The target is an HPt domain-containing protein.

Target sequence: MEQHYKLIRVRELADNDEEFVATLVGAFLEEVPEDAERLKKAVADKNYFEAYQAAHKMKPTIDLFELGVLDILIEVQDWGKFEKKEMDITNQLHTVLTAVENTVNEMKLDFNL

Starting binder sequence: EDAIEEIIELLRSGGNRPPSFIAFRFLQFLYELKKKNKKFKNDEKVKEIIEEIREAIKEFVKEKSKEIFEAIIELFRELKEELQ

Nothing here is measured in an assay; all structures and effects on binding are a model's predictions.

What does S20A+F21R+K34L do in the binder's second helix? Computed binding goes up, making this variant the running best. A20 gives up a hydrogen bond to target E31, while position 21 leaves target K57 and P60 to form salt bridges with E31 and E34. L34 only grazes the target. The binder shifts, bringing its F24 against target F28. Pairing arginine with acidic residues plausibly helps, though no mutation is tested alone.

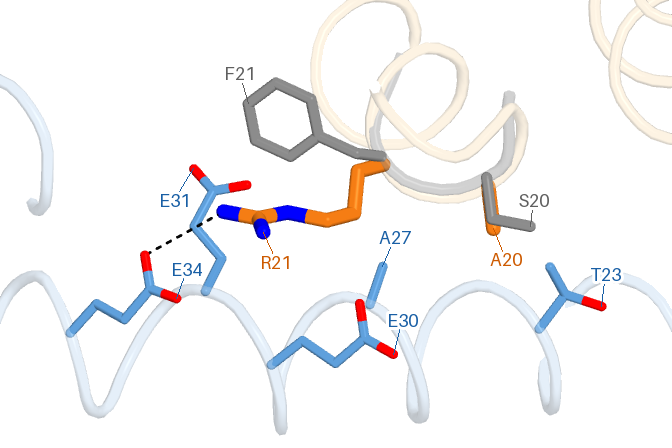
F21R and S20A near target T23, A27, E31 and E34, with the old binder overlaid on the new pose, old side chains gray, new ones orange and target residues blue. Dashes in these pictures mark polar contacts in a single prediction; the text goes by what most predictions agree on, which may be fewer bonds.

What about L27F, in the same helix? Computed binding holds about level, and the running best stays. Leucine touches target L13 and L24; phenylalanine also reaches A14 and F20. This hydrophobic patch accommodates a ring, but the added contact brings no evident gain.

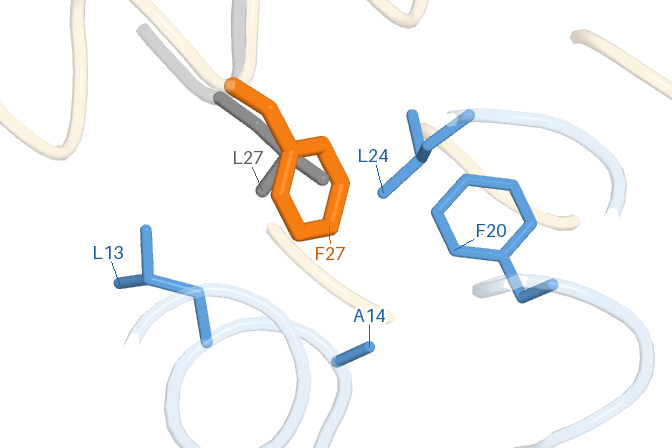
L27F beside target L13, A14, F20 and L24.

Does V61I, in the third helix, matter? Computed binding barely moves, so valine stays. Valine skims target F20 and T23, whereas isoleucine rests against F20. Binder E51 also comes near the similarly charged target D15, which might offset the closer fit.

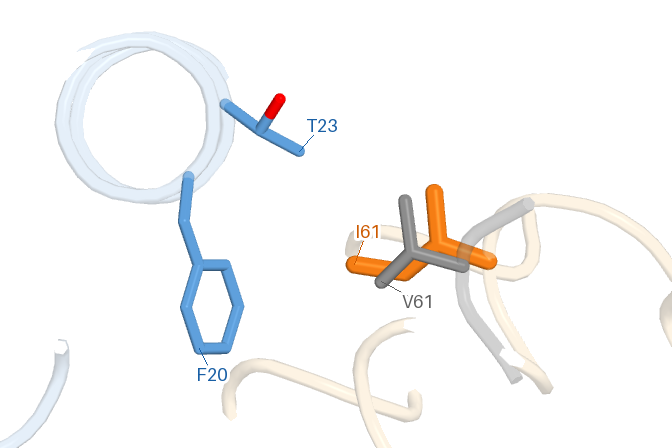
V61I with target F20 and T23.

How does R25L fare in the second helix? Computed binding goes down. Arginine lies against target K57, despite their shared charge, and forms a salt bridge with target E31. Leucine touches target P60 instead, and the binder shifts, losing its R21 bridge to target E34 and its Q28 hydrogen bond to target T61. The arginine may help hold the helix in position.

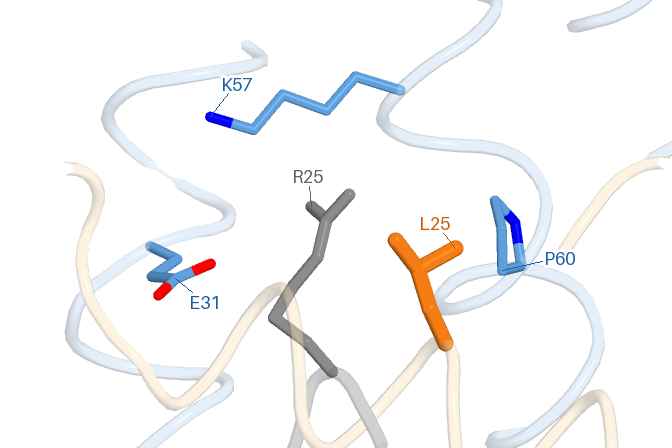
R25L among target E31, K57 and P60.

What happens with L10R+L27F+I50V, spread over three helices? Computed binding goes up, and all three join the running best. F27 extends leucine's contacts with target L13 and L24 to A14, F20 and L64. Binder positions 10 and 50 have no lasting target contact before or after. Since L27F alone changes little, the gain seems to need one or both of its companions, perhaps acting through the binder's fold.

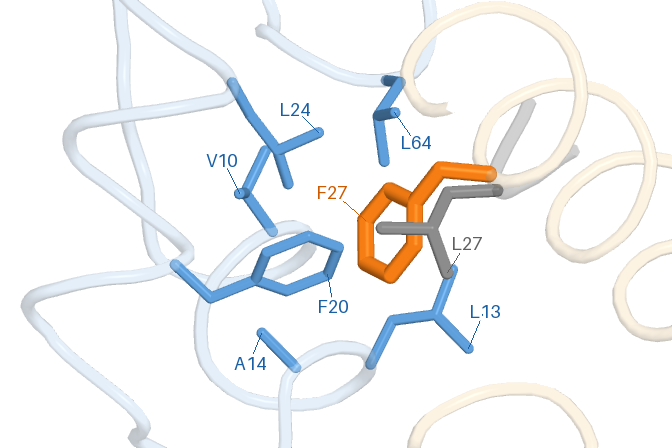
L27F amid target V10, L13, A14, F20, L24 and L64.

Where does F24M+R54Y lead? Computed binding goes down. In the second helix, methionine keeps the ring's contacts with target L24, A27, F28 and F65 but loses E31 and T61. In the third, tyrosine trades arginine's hydrogen bond to the target L13 backbone for bonds to the A14 backbone and D17. Either losing the broad ring or removing a positive charge near target D15 could be responsible.

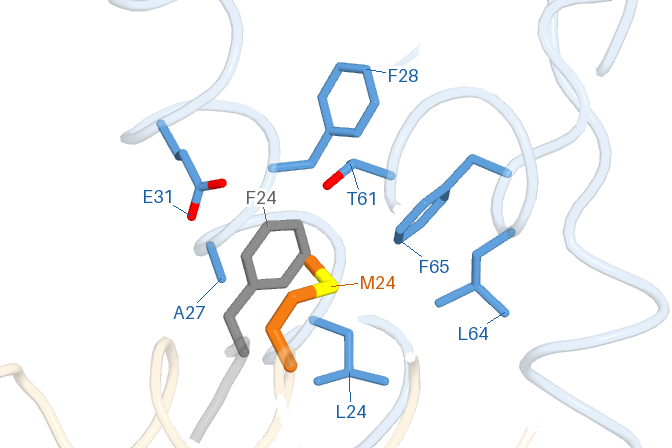
F24M facing target L24, A27, F28, E31, T61 and F65.

What does Q28W bring to the second helix? Computed binding goes down sharply. Glutamine's hydrogen bond to target T61 gives way to tryptophan resting on target P60. Binder R21 also loses its bridge to target E34, and binder Y31 its hydrogen bond to target D63. Such scattered losses suggest that the bulky ring unsettles the helix.

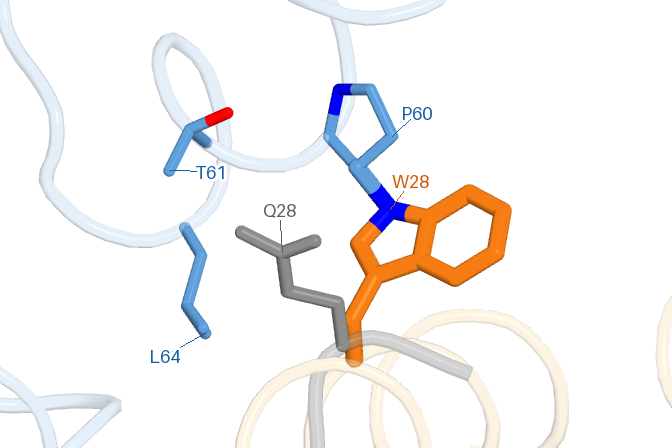
Q28W near target P60, T61 and L64.

And K64G, in a binder loop? Computed binding goes up, and the glycine is carried forward. Neither residue keeps contact with the target, although nearby binder V61 now settles against target T23. Glycine's flexible backbone may ease the positioning of the third helix, an indirect effect that the contacts cannot establish.

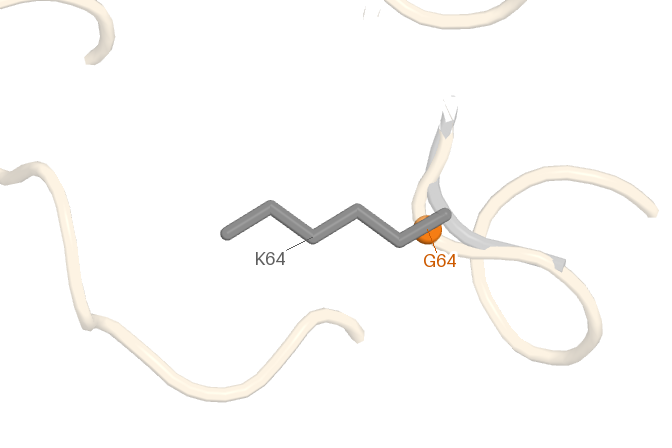
K64G, with no target residue near enough to draw.

How does the third helix take I57V+V61N? Computed binding goes down a long way. The shorter V57 still touches target F20, while position 61 moves from target T23 to F20. Elsewhere, binder R21 loses its bridge to target E31, and binder F27 parts from target L64. A smaller hydrophobic group and a polar amide probably cover target F20 poorly, but their effects cannot be separated.

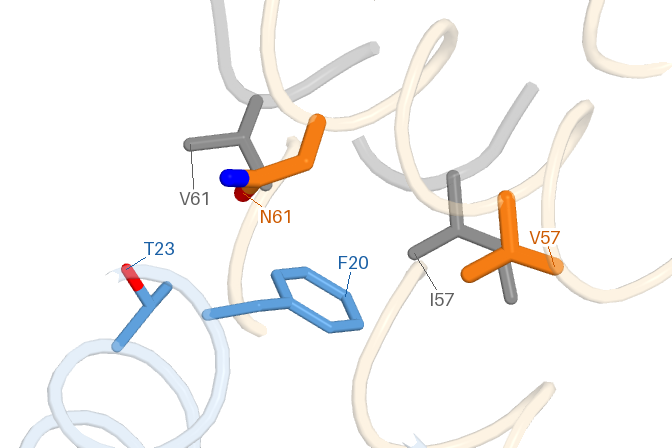
I57V and V61N beside target F20 and T23.

What follows from R17N+F24Y+E32D? Computed binding goes down steeply. Loop position 17 loses a glancing contact with target E31. Y24 keeps phenylalanine's neighbors and adds a hydrogen bond to target T61, while the shorter D32, also in the second helix, no longer reaches target P60. A hydroxyl may be costly to bury among hydrophobic residues even when it finds a partner, though any of the three mutations could contribute.

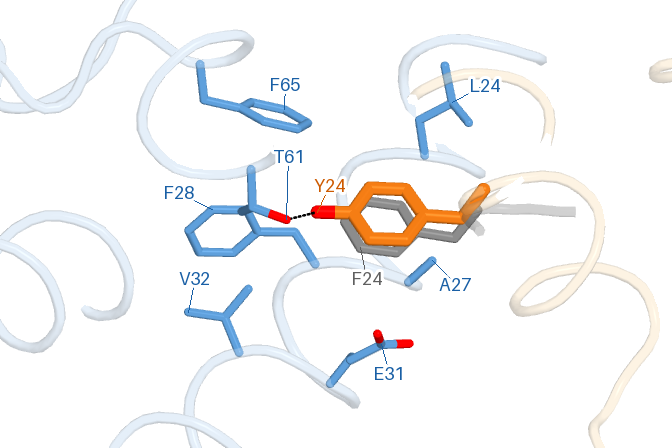
F24Y with target L24, A27, F28, E31, T61 and F65.

What does E32Q do by itself? Computed binding is essentially unchanged, and glutamate remains. Both side chains lie against target P60. They are similar in length, so the charge appears to matter little for this contact.

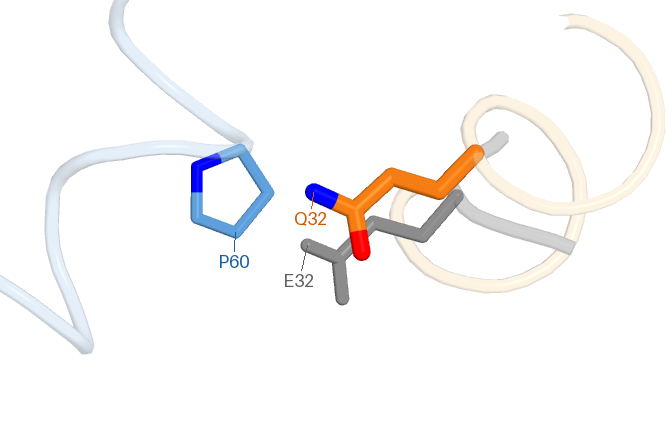
E32Q next to target P60.

What comes of R21A+Q28Y+K58I? Computed binding goes down heavily, and the model cannot place the binder reliably, so there are no new contacts to interpret. In the running best, R21 pairs with target E31 and E34, Q28 hydrogen-bonds to target T61, and K58, in the third helix, pairs with target D17. Removing both charges while adding bulk at 28 offers several possible causes.

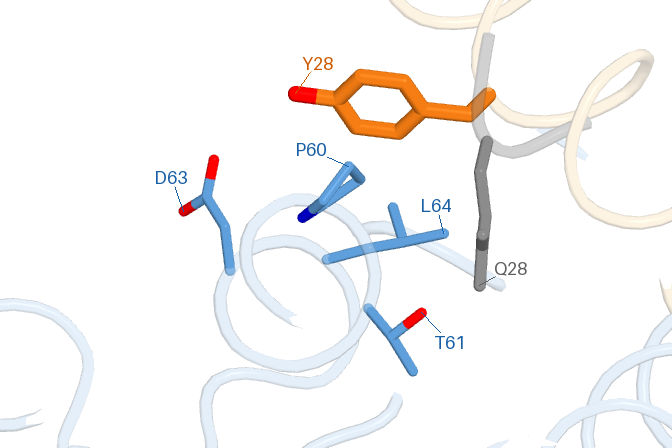
Q28Y with target P60, T61, D63 and L64.

Does I57L, a swap between isomers, change anything? Computed binding goes up, and leucine enters the running best. Both residues sit against target F20, so the contacts do not explain the gain. Leucine's different branching may fit that ring better, or its greater preference for helices may steady the binder.

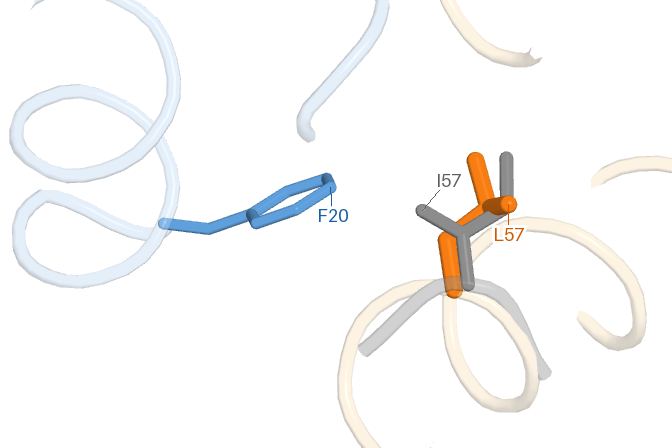
I57L against target F20.

How about Y31H+R54S? Computed binding goes far down. In the second helix, tyrosine hydrogen-bonds to target R9 and D63 and touches L64; histidine keeps D63 and L64 but loses R9. Serine preserves arginine's bond to the target L13 backbone but drops its contacts with A14 and D15. Binder R21 also loses target E34. Both replacements are shorter, suggesting that reach matters at one or both sites.

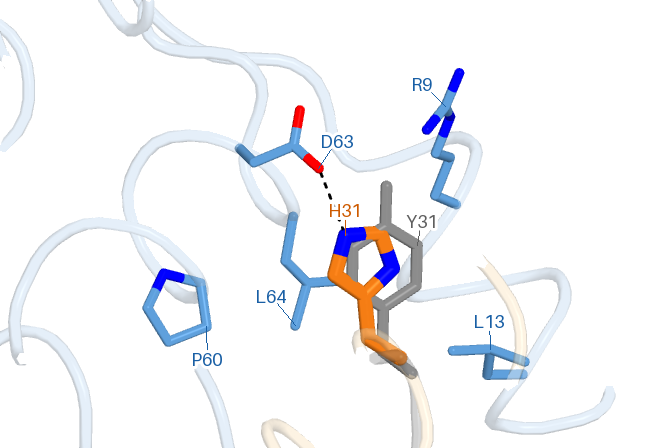
Y31H near target R9, L13, D63 and L64.

What is the effect of R21D+Y31M+R54K? Computed binding goes down greatly, leaving no trustworthy arrangement of the complex. Aspartate puts a negative charge where arginine pairs with target E31 and E34, methionine lacks the hydroxyl that bonds to target R9 and D63, and lysine keeps the charge at 54 in a different shape. Repulsion at 21 is a reasonable suspect, but it is not isolated.

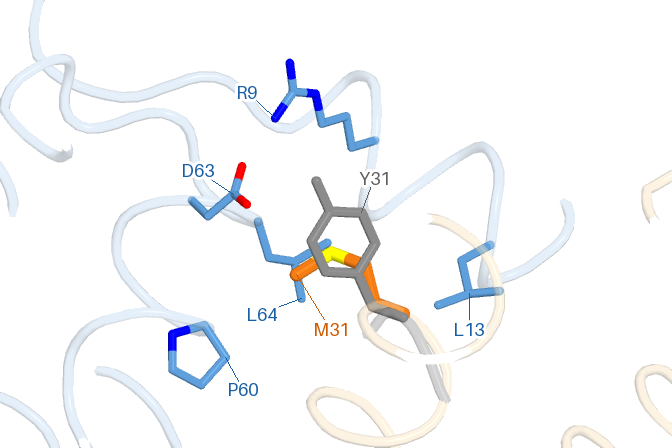
Y31M overlaid on the earlier design's pose, with target R9, L13, D63 and L64.

Which way does R25Q+L57I move things? Computed binding goes down. Glutamine leaves target K57, relieving a meeting of like charges, and hydrogen-bonds to target E31. Position 57 still touches target F20. Because L57I undoes an earlier gain, it could account for the decline without any harm from glutamine.

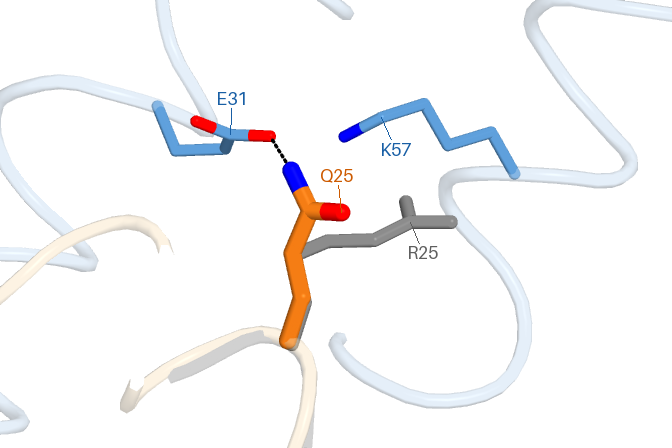
R25Q with target E31 and K57.

What if the variant is Q28H+R54K+V61Y? Computed binding goes down by a wide margin. Histidine keeps the hydrogen bond to target T61 and adds contact with P60 and L64. Lysine retains the bond to the target L13 backbone and forms a salt bridge with D15, but leaves A14. Tyrosine covers target F20 as well as T23. These contacts look favorable and do not explain the result; crowding by the larger rings is one possibility.

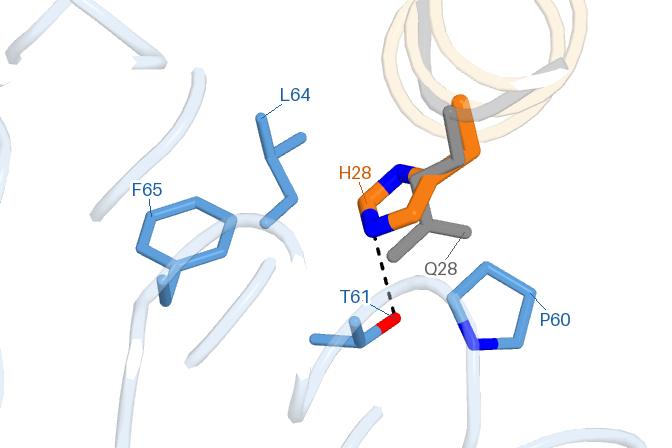
Q28H among target P60, T61, L64 and F65.

How does L30F play out in the second helix? Computed binding goes down. Either residue touches target L13, but with phenylalanine, binder R54 loses contact with target A14. A new salt bridge from binder K41 to target E12 does not make up the difference. The ring may be too bulky for this spot.

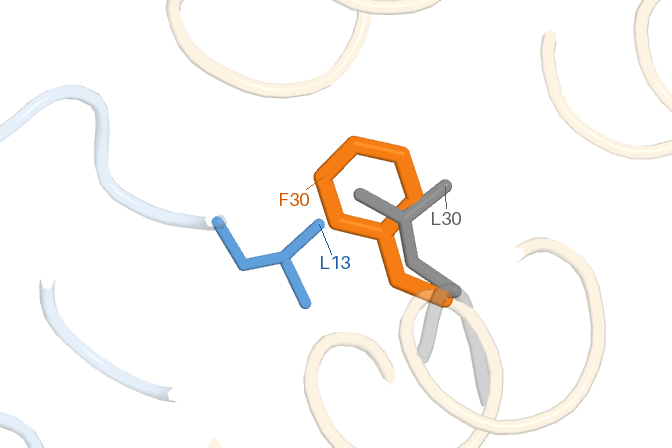
L30F beside target L13.

What does I4L+Q28V yield? Computed binding goes up, and this variant becomes the running best. Position 4, in the first helix, has no persistent target contact either way. Valine gives up glutamine's hydrogen bond to target T61 and rests on target P60, while binder F24 gains contact with T61. A compact hydrophobic residue may let the helix seat better, though I4L could share the credit.

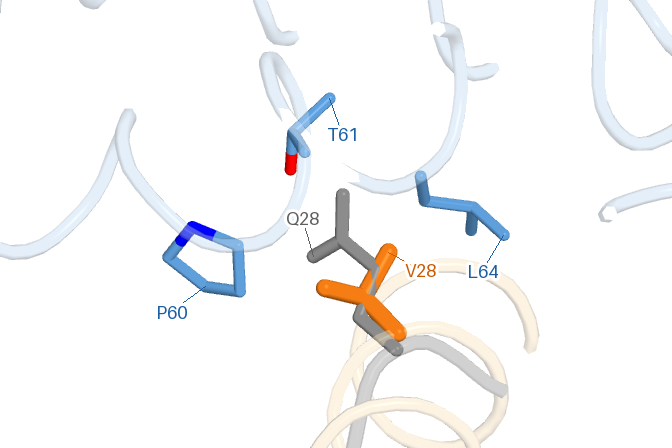
Q28V near target P60, T61 and L64.

That variant is the best overall, with computed binding far above the start. It carries I4L+L10R+S20A+F21R+L27F+Q28V+K34L+I50V+I57L+K64G.

Final binder sequence: EDALEEIIERLRSGGNRPPARIAFRFFVFLYELLKKNKKFKNDEKVKEIVEEIREALKEFVKEGSKEIFEAIIELFRELKEELQ

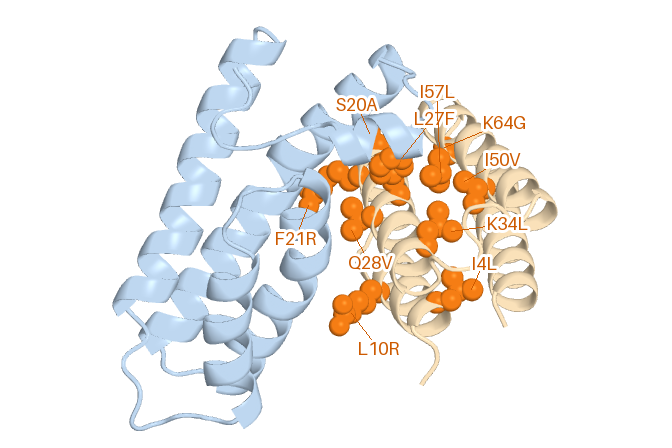
The whole final complex, with the target pale blue, the binder pale orange and side chains that differ from the start as orange spheres.

So what does this target want from a binder? The predictions favor a hydrophobic center supplied by two helices. On the second helix, binder F24 covers target L24, A27, F28 and F65, and binder F27 lies among target L13, A14, F20 and L64, although leucine does about as well there in a direct comparison. A compact V28 meets target P60, and L30 meets target L13. On the third helix, leucine is preferred to isoleucine at 57, against target F20, and either valine or isoleucine suits 61.

Around that center, the predictions favor long charged or polar side chains: binder R21 and R25 toward target E31, with R21 also reaching E34; binder Y31 between target R9 and D63; binder R54 at the target L13 backbone; and binder K35 and K58 paired with target D63 and D17, respectively. Position 32 accepts glutamate or glutamine, and glycine is favored at loop position 64.

The clearest things to avoid, each tested alone, are tryptophan at 28, phenylalanine at 30 and leucine at 25. Combined mutations also argue, less decisively, against other rings at 28, removing the positive charge at 21, or replacing binder F24, Y31 or R54. Added contacts alone are no assurance that computed binding will go up.